Nanobody replacements against a DUF6680 family protein, question by question

Target, a DUF6680 family protein from Bradyrhizobium: MEGFREKNARRLTIFRTLMATRATNQSPAHVEALNAAPIDFYKDKQVMDAWEEYFMHLTSEPGNNPTWGPRRVDLFVKLLALIGAKVGYDFNVAQMNRIYFPNGRSRHR
Starting design, a nanobody of 115 residues: QVQLQESGGGLVQAGGSLRLSCAVSGITISDYNMYWYRQAPGKQRELVAIIRSDGSTLYADSAKGRFTISRDNTKNTVYLQMDNLKPEDTAVYYCNARNSDGMYWGQGTQVTVSS

Predicted structure:
């Protein structure tokens, strides 16, 4: 059986990879980290609920819906904040946006 | 060895109903989150319904009000009841199981909705 420390190390790696690749959300590293989350966070209801909501949105058809992109970002940032909290980072959504976009702009498109 | 076997697909006229089944062996479905995906030709695979280990459910907007996911833990089987079917529901439907120990896919069942 896999130990507590090994699972926590994988959770931290998921968080760091998602943070590092948040601007390249289709990169292989980003996709791999995103797909690992439902395994390593399975018993965490908050993370799993956010992951499933985000993933369901990702697989939906964007069509001509102008809110599809902004909603993807909102759902992703919510998921990232919840994962971060579980591995020792206490960010809110506004702080997550500022960390990546230091010139005062959020990335909503 | 874990096996997920979908069944209940077929040809149905628009407005009709089908009930898909996913018979599972090798794992206990109450320990897993269970998912139904679908994939139409030339499109990406779409997540349409979830029943979690705690029994809560979530549906894609394309499925809300028409599809119902359920399970029977004594038969180790997950169901997708599909009502008021439309031609755009035509796809191969896949059952998927996930938890901290693993992730497993079925081989799919074809659903075809004619006008």

Residues are numbered sequentially along each chain as shown. Every effect described here comes from comparing how a structure prediction model rates the interfaces, so structures and outcomes alike are computed, not measured, and whether any of these designs really binds is unknown.

What does the site look like? Most of it is helix, with loop residues at its edges. The target's D49, E52 and E53 make an acidic patch. Beside it lie greasy residues, F55 and M56, with P38 and I39 further along. The target's K43 and K45 bring positive charge, and Y42 offers an aromatic ring with a polar group.

How does the starting nanobody meet this surface? In CDR1, D31 makes a backbone H-bond to target Y42, and N33 and the nearby Y35 H-bond to target E52. In CDR2, I50 and L58 pack on target E52 and M56, R52 forms salt bridges with target D49 and E52, S53 H-bonds to target Y42, and D54 pairs with target K45. In CDR3, R98 packs on target P38, while N99 and S100 pack on target Y42. From the framework, L47 packs on target M56.

Begin with the binder's L58, late in CDR2, which packs on target E52, E53 and M56. What happens if this greasy side chain becomes a charged one, L58K?

Prediction: the replacement is neutral. K58 still packs on target E52 and M56, and the binder's L47 now reaches target F55, but N33 and Y35 lose their H-bonds to target E52. Lysine's positive charge probably suits the acidic patch, which may offset those losses. The starting design remains the best design so far.

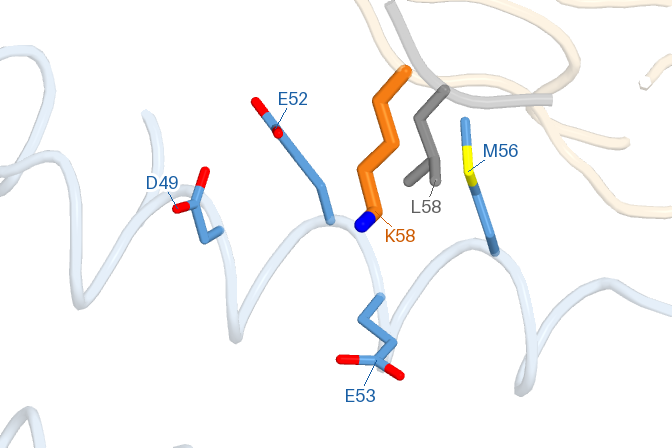
Close-up of L58K, with the old side chain in gray, the new one in orange and target residues D49, E52, E53 and M56 in blue. In every panel, a dashed line is a polar contact in that particular model; some don't hold up in repeat predictions, and the text doesn't count them.

The binder's I50, at the start of CDR2, packs on target E52 and M56. How much does that side chain matter? I50G removes it altogether.

Prediction: a loss. G50 keeps no lasting contact with the target. Around it, D31 and L47 lose their backbone H-bonds, and N33 trades its H-bond to target E52 for one to the backbone of target Y42. The likely reason is size: glycine has no side chain to cover greasy M56. The variant is set aside.

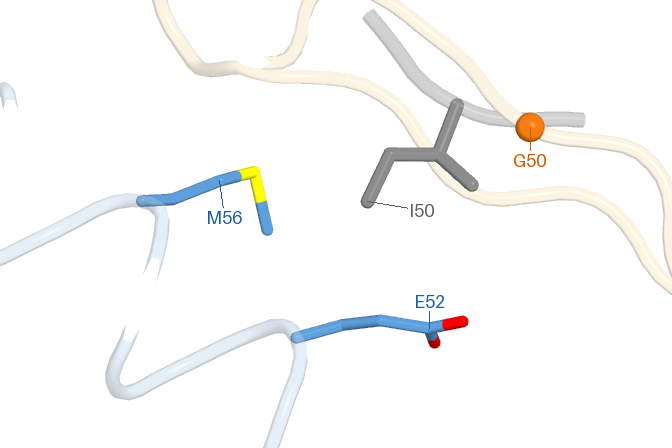
Close-up of I50G beside target residues E52 and M56.

S56 sits in CDR2 at the rim of the interface, with only a marginal contact to target K45. Could a longer, charged side chain find more to do there, as in S56K?

Prediction: this replacement is deleterious. The model does not place K56 with confidence, so there are no new contacts to read. One plausible reason is charge, since lysine would bring a second positive group towards target K45. S56 stays.

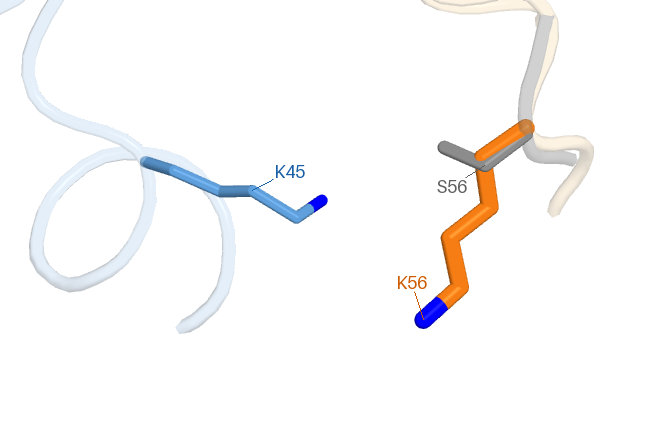
Close-up of S56K laid onto the earlier design's pose, with target residue K45.

Now two CDR2 positions change at once: R52K + L58W. The binder's R52 holds salt bridges with target D49 and E52, though it also lies near the like-charged K45, and L58 packs on target E52, E53 and M56. Can a shorter positive side chain and a large aromatic one do the same work?

Prediction: a large loss. Neither new side chain settles into a trustworthy position. Tryptophan's bulk may be hard to fit at 58, but the two replacements came together, so the blame cannot be divided. The starting design is still the one to beat.

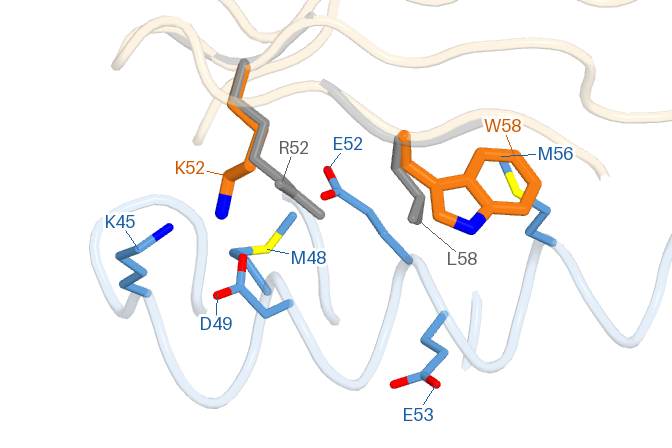
Close-up of R52K and L58W laid onto the earlier design's pose, with target residues K45, M48, D49, E52, E53 and M56.

What about an aromatic residue at 58 on its own? L58Y puts a ring with a polar end where the binder's leucine packs on target E52, E53 and M56.

Prediction: strongly deleterious. The model gives no reliable placement for Y58. Here the replacement stands alone, so the loss belongs to it. A rigid ring probably fits this spot less easily than a flexible side chain does. L58 is kept.

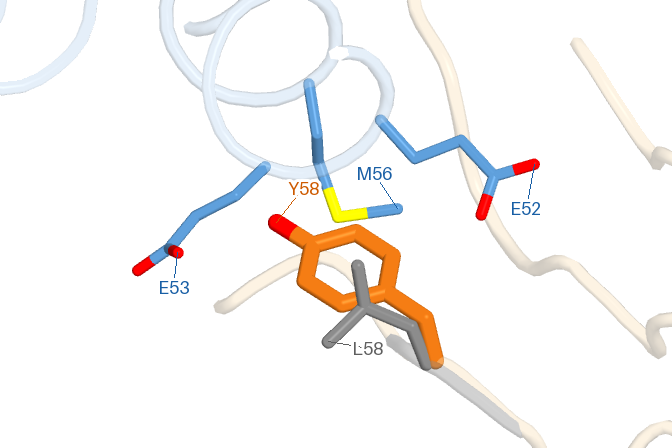
Close-up of L58Y laid onto the earlier design's pose, with target residues E52, E53 and M56.

Suppose position 58 stays greasy and changes only in shape, while a neighbour turns aromatic: S53F + L58I. The binder's S53 H-bonds to target Y42, and L58 packs on target E52, E53 and M56. Does the pair hold the interface together?

Prediction: another large loss, with neither F53 nor I58 confidently placed. Phenylalanine cannot replace serine's side-chain H-bond to Y42, which may contribute. How much of the loss comes from each position is unresolved, and neither replacement is carried forward.

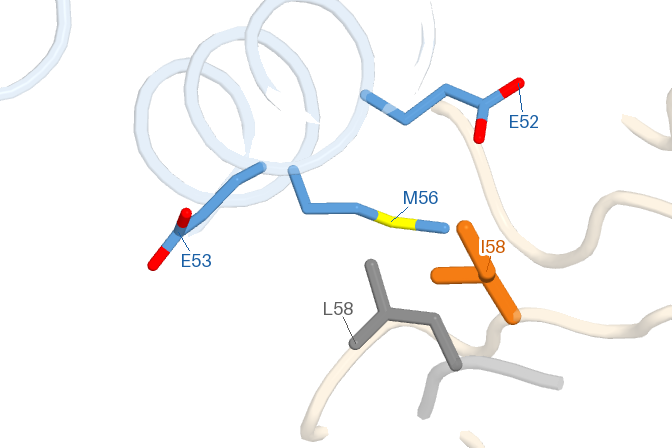
Close-up of L58I with target residues E52, E53 and M56.

Y59, next along in CDR2, makes only a slight contact with target M56. Does its hydroxyl group matter? Y59F removes it and keeps the ring.

Prediction: neutral. F59 makes the same slight contact with target M56. The hydroxyl had no listed partner on the target, so little seems to be at stake in losing it. The best design so far does not change.

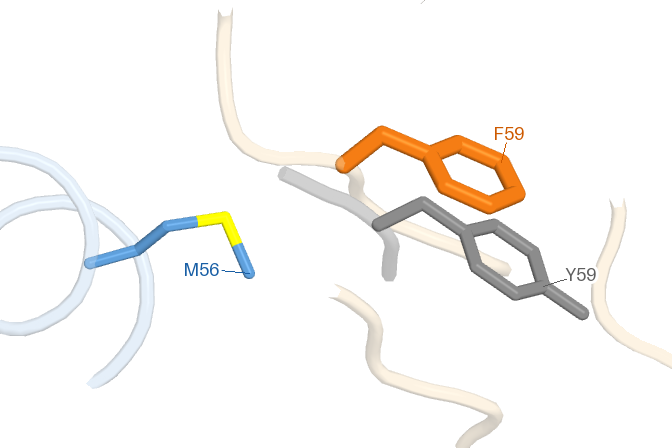
Close-up of Y59F beside target residue M56.

In CDR1, the binder's D31 makes a backbone H-bond to target Y42, and N33 H-bonds to target E52. What if the first grows longer and the second turns greasy, as in D31E + N33L?

Prediction: the pair is strongly deleterious. The model is unsure where either side chain goes. Leucine cannot H-bond to an acid such as E52, which may be part of the cause, but this variant does not separate the two positions. Both original residues remain.

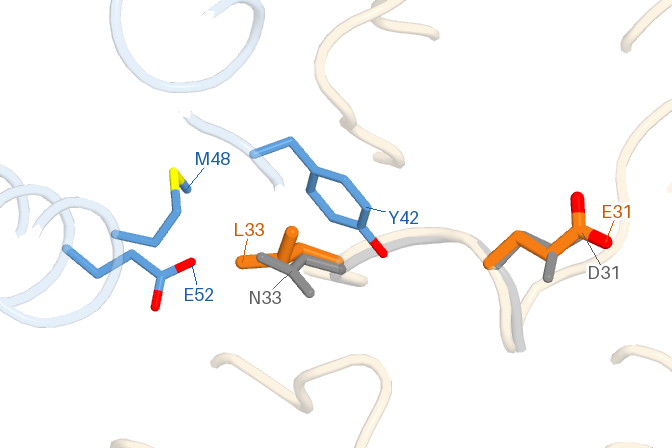
Close-up of D31E and N33L laid onto the earlier design's pose, with target residues Y42, M48 and E52.

Return to S56, with its marginal contact to target K45. What does a greasy aromatic side chain do there? The replacement is S56F.

Prediction: a gain. F56 lies lightly against target D49 and E52. Elsewhere the binder's L47 gains packing on target F55 and R52 gains packing on target E52, while N33 loses its H-bond to E52, Y35 its packing there, and D54 its salt bridge with K45. With gains and losses this mixed, the contacts do not clearly explain the result. S56F is carried forward, and the best design so far now has F56.

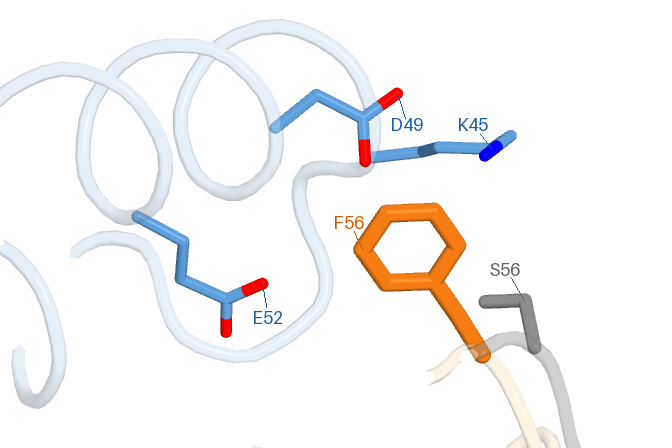
Close-up of S56F with target residues K45, D49 and E52.

G102 in CDR3 lies close to target I39 and touches it only lightly. Is there room for a small charged side chain, G102D?

Prediction: a large loss. D102 has no dependable position in the model. Aspartate adds both size and negative charge beside a greasy isoleucine, a poor match that may explain the result. G102 stays.

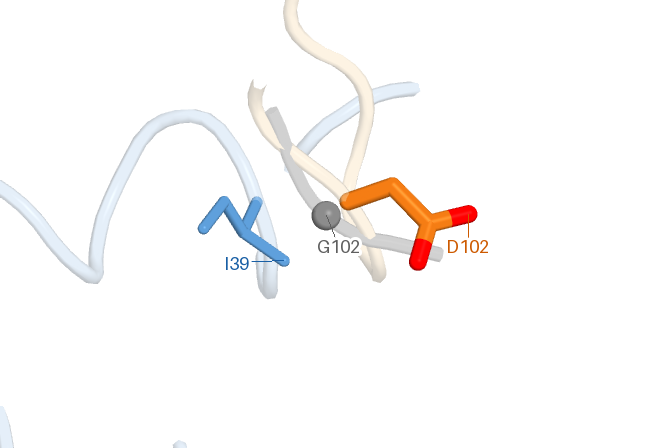
Close-up of G102D laid onto the earlier design's pose, with target residue I39.

How much rests on the binder's R52? It holds salt bridges with target D49 and E52 and packs on E52, despite the like charge of K45 nearby. R52G takes the whole side chain away.

Prediction: strongly deleterious. The new residue is not confidently placed. Glycine has no charge to offer the two acids, and losing those salt bridges is the likeliest reason. R52 is retained.

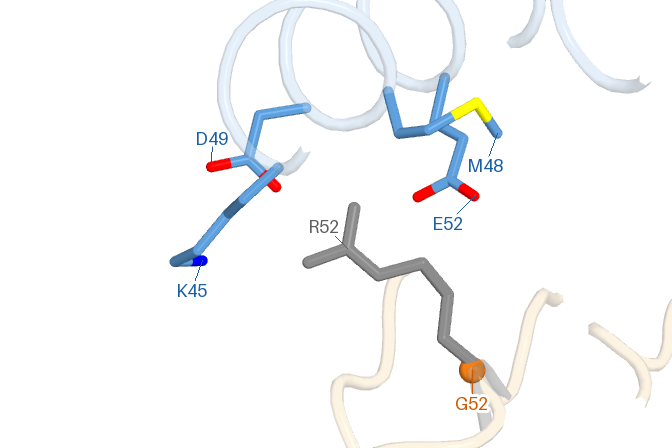
Close-up of R52G laid onto the earlier design's pose, with target residues K45, M48, D49 and E52.

Y32 in CDR1 has a light contact with target Y42. Does the interface need this aromatic ring? Y32P swaps it for a small, stiff residue.

Prediction: neutral. P32 still touches target Y42 lightly. The binder's D31 gains a side-chain H-bond to Y42, while S53 loses its own. That rough exchange fits an unchanged outcome. The best design so far keeps Y32.

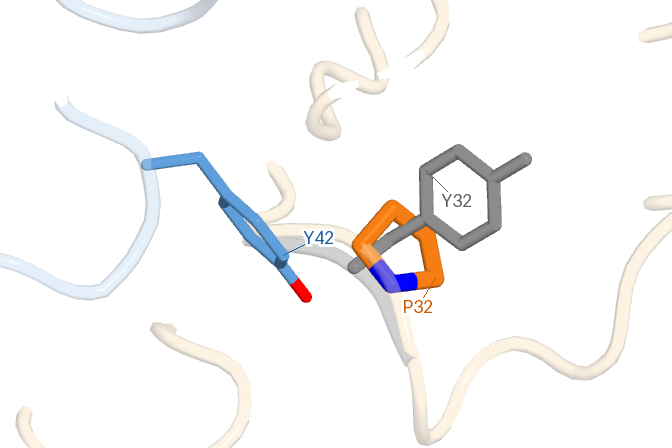
Close-up of Y32P beside target residue Y42.

Next, two CDR2 positions gain opposite charges: S53D + L58K. The binder's S53 H-bonds to target Y42, and L58 packs on target E52 and M56. Do the new charges find partners?

Prediction: a gain. D53 keeps the H-bond to target Y42 and adds a salt bridge with target K43. K58 keeps the packing on target E52 and M56. The binder's D54 regains its salt bridge with target K45, though R52 loses its packing on E52. Each new charge faces its opposite, which probably helps. L58K alone was neutral in the starting design, but S53D has not been tried alone, so the gain belongs to the pair. Both are carried forward.

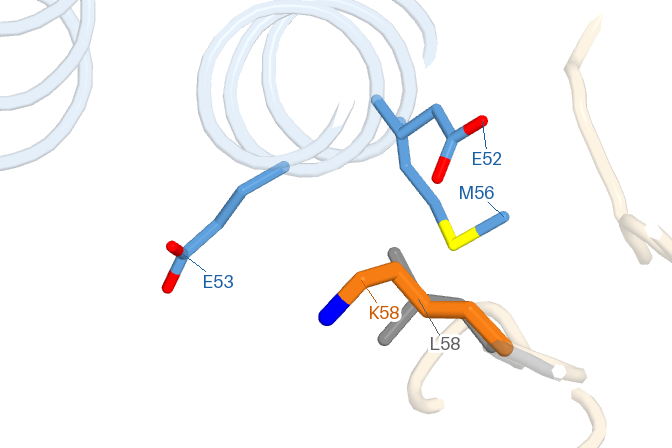
Close-up of L58K with target residues E52, E53 and M56.

With the neighbours changed, does the ring at 56 still matter? F56 now has a slight contact with target E52, and F56T replaces it with a small polar side chain.

Prediction: neutral. T56 makes no steady contact with the target. Since F56 had little contact to lose, the small effect is unsurprising. F56 stays in the best design so far.

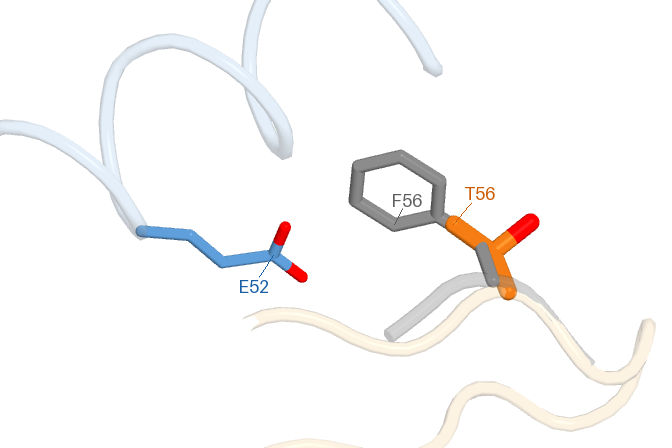
Close-up of F56T beside target residue E52.

The binder's R98, in CDR3, packs on target P38 and W51. What follows if the positive charge stays but the side chain is smaller, as in R98K?

Prediction: the replacement is beneficial. K98 still packs on target P38 but no longer on W51. In the framework, the binder's Y37 loses its packing on target F55, and Q44 loses its H-bond to the backbone of target L58. The listed contacts only shrink, so they do not explain the gain. R98K is carried forward.

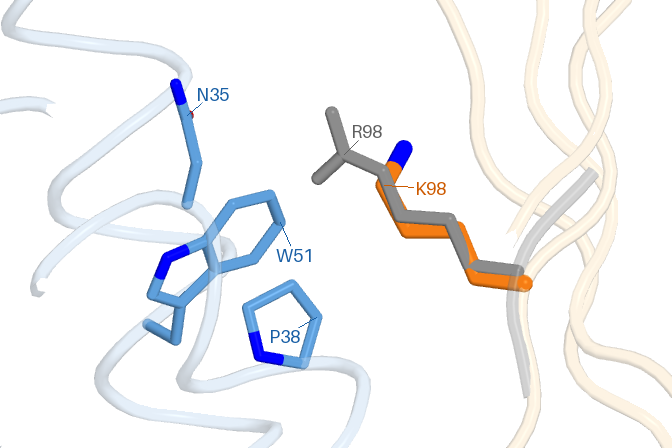
Close-up of R98K with target residues N35, P38 and W51.

Can an aromatic residue replace the new acid at 53 while 58 keeps its positive charge? In D53F + K58R, the binder's D53 starts with an H-bond to target Y42, packing on Y42 and a salt bridge with target K43, and K58 packs on target E52, E53 and M56.

Prediction: neutral overall. F53 packs on target K43 but loses D53's other contacts. R58 forms salt bridges with target D49 and E52 and still packs on E52 and M56. Those salt bridges may make up for what is lost at 53, though the pair cannot show this. D53 and K58 stay.

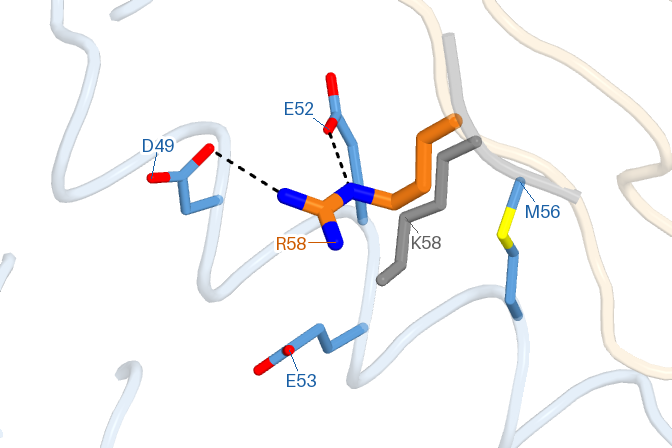
Close-up of K58R with target residues D49, E52, E53 and M56.

What does the second half of that pair do alone? K58R keeps the positive charge in place of the binder's lysine, which packs on target E52, E53 and M56.

Prediction: neutral again. R58 forms salt bridges with target D49 and E52 and packs on E52 and M56. The binder's Y35 gains packing on target W51, and D53 loses its packing on Y42. Either positive side chain appears to suit these acids. It also follows that D53F adds no clear predicted cost beside R58. K58 remains.

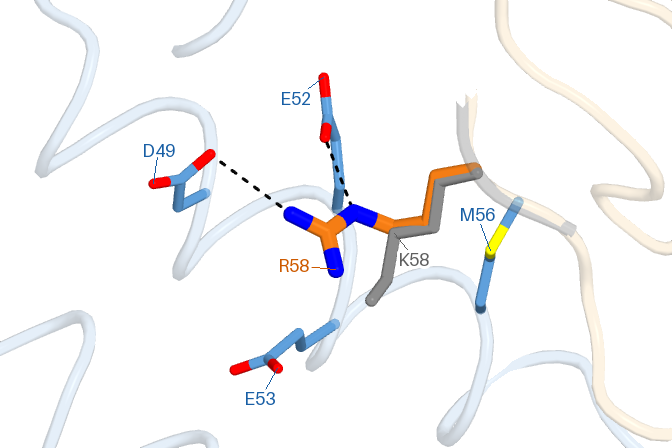
Close-up of K58R, tested alone, with target residues D49, E52, E53 and M56.

Back in CDR1, the binder's D31 reaches target Y42 through a backbone H-bond. Does its side chain's charge matter? D31R reverses it.

Prediction: neutral. R31 makes the same backbone H-bond to target Y42. In the framework, the binder's Q44 gains an H-bond to the backbone of target L58, while the binder's K43 loses a salt bridge with target E61. A contact made by the backbone need not depend on the side chain, which fits the result. D31 is kept.

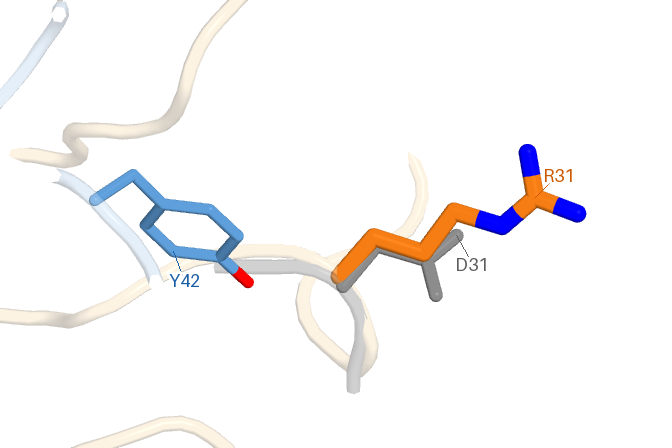
Close-up of D31R beside target residue Y42.

S100 in CDR3 packs on target Y42. Would a larger, greasy side chain be an improvement, as in S100L?

Prediction: a loss. L100 packs on target D40 as well as Y42, so more contact does not mean a better outcome here. Leucine has nothing polar to offer the charged D40, which may be part of the reason. S100 stays.

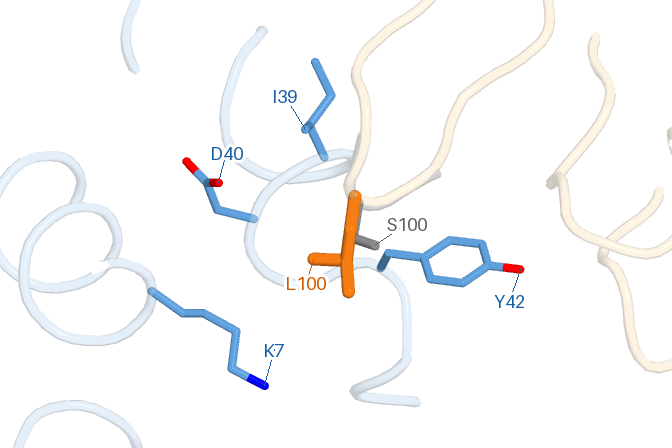
Close-up of S100L with target residues K7, I39, D40 and Y42.

Which design stands at the end? It is the one carrying S53D, S56F, L58K and R98K, a large predicted gain over the starting design, with an interface the model places confidently.

Final design: QVQLQESGGGLVQAGGSLRLSCAVSGITISDYNMYWYRQAPGKQRELVAIIRDDGFTKYADSAKGRFTISRDNTKNTVYLQMDNLKPEDTAVYYCNAKNSDGMYWGQGTQVTVSS

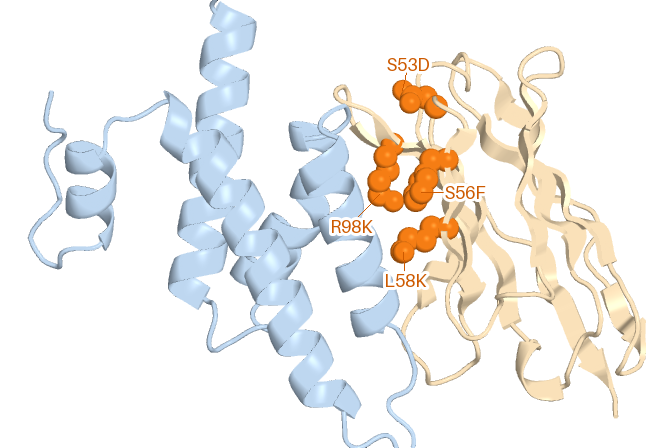
The whole final complex, with the target in pale blue, the binder in pale orange and the side chains that differ from the start as orange spheres.

What, then, does this target want from a binder? The predictions favor positive charge against the acidic patch. R52 should face target D49 and E52, because removing it is costly, although lysine there was tried only alongside another replacement. At 58, lysine or arginine suits the same acids, and lysine does as well as leucine in the starting design. Tyrosine is strongly disfavored, while tryptophan and isoleucine failed only in pairs.

Where does greasy contact belong? I50 should keep its bulk over target M56, and L47 packs beside it on F55 and M56 in the final design. At 56, avoid lysine near target K45. Phenylalanine brought a gain over serine, yet threonine later did about as well, so the ring is not clearly required.

What suits the loop around target Y42? Aspartate at 53 can H-bond to Y42 and pair with target K43, but its own share of the gain is unproven, and phenylalanine there was tolerated beside R58. At 31 the side chain looks flexible, since arginine is neutral. N33 is best left polar, with the caution that leucine was tested there only in a pair. Positions 32 and 59 tolerate the single changes tried.

And in CDR3? The predictions favor lysine over arginine at 98, for reasons the contacts do not show. They favor a small serine at 100 over leucine, and glycine at 102 over aspartate beside target I39. The broad lesson is to match charge with opposite charge, keep greasy bulk over M56, and not assume that a larger side chain or an extra contact will help.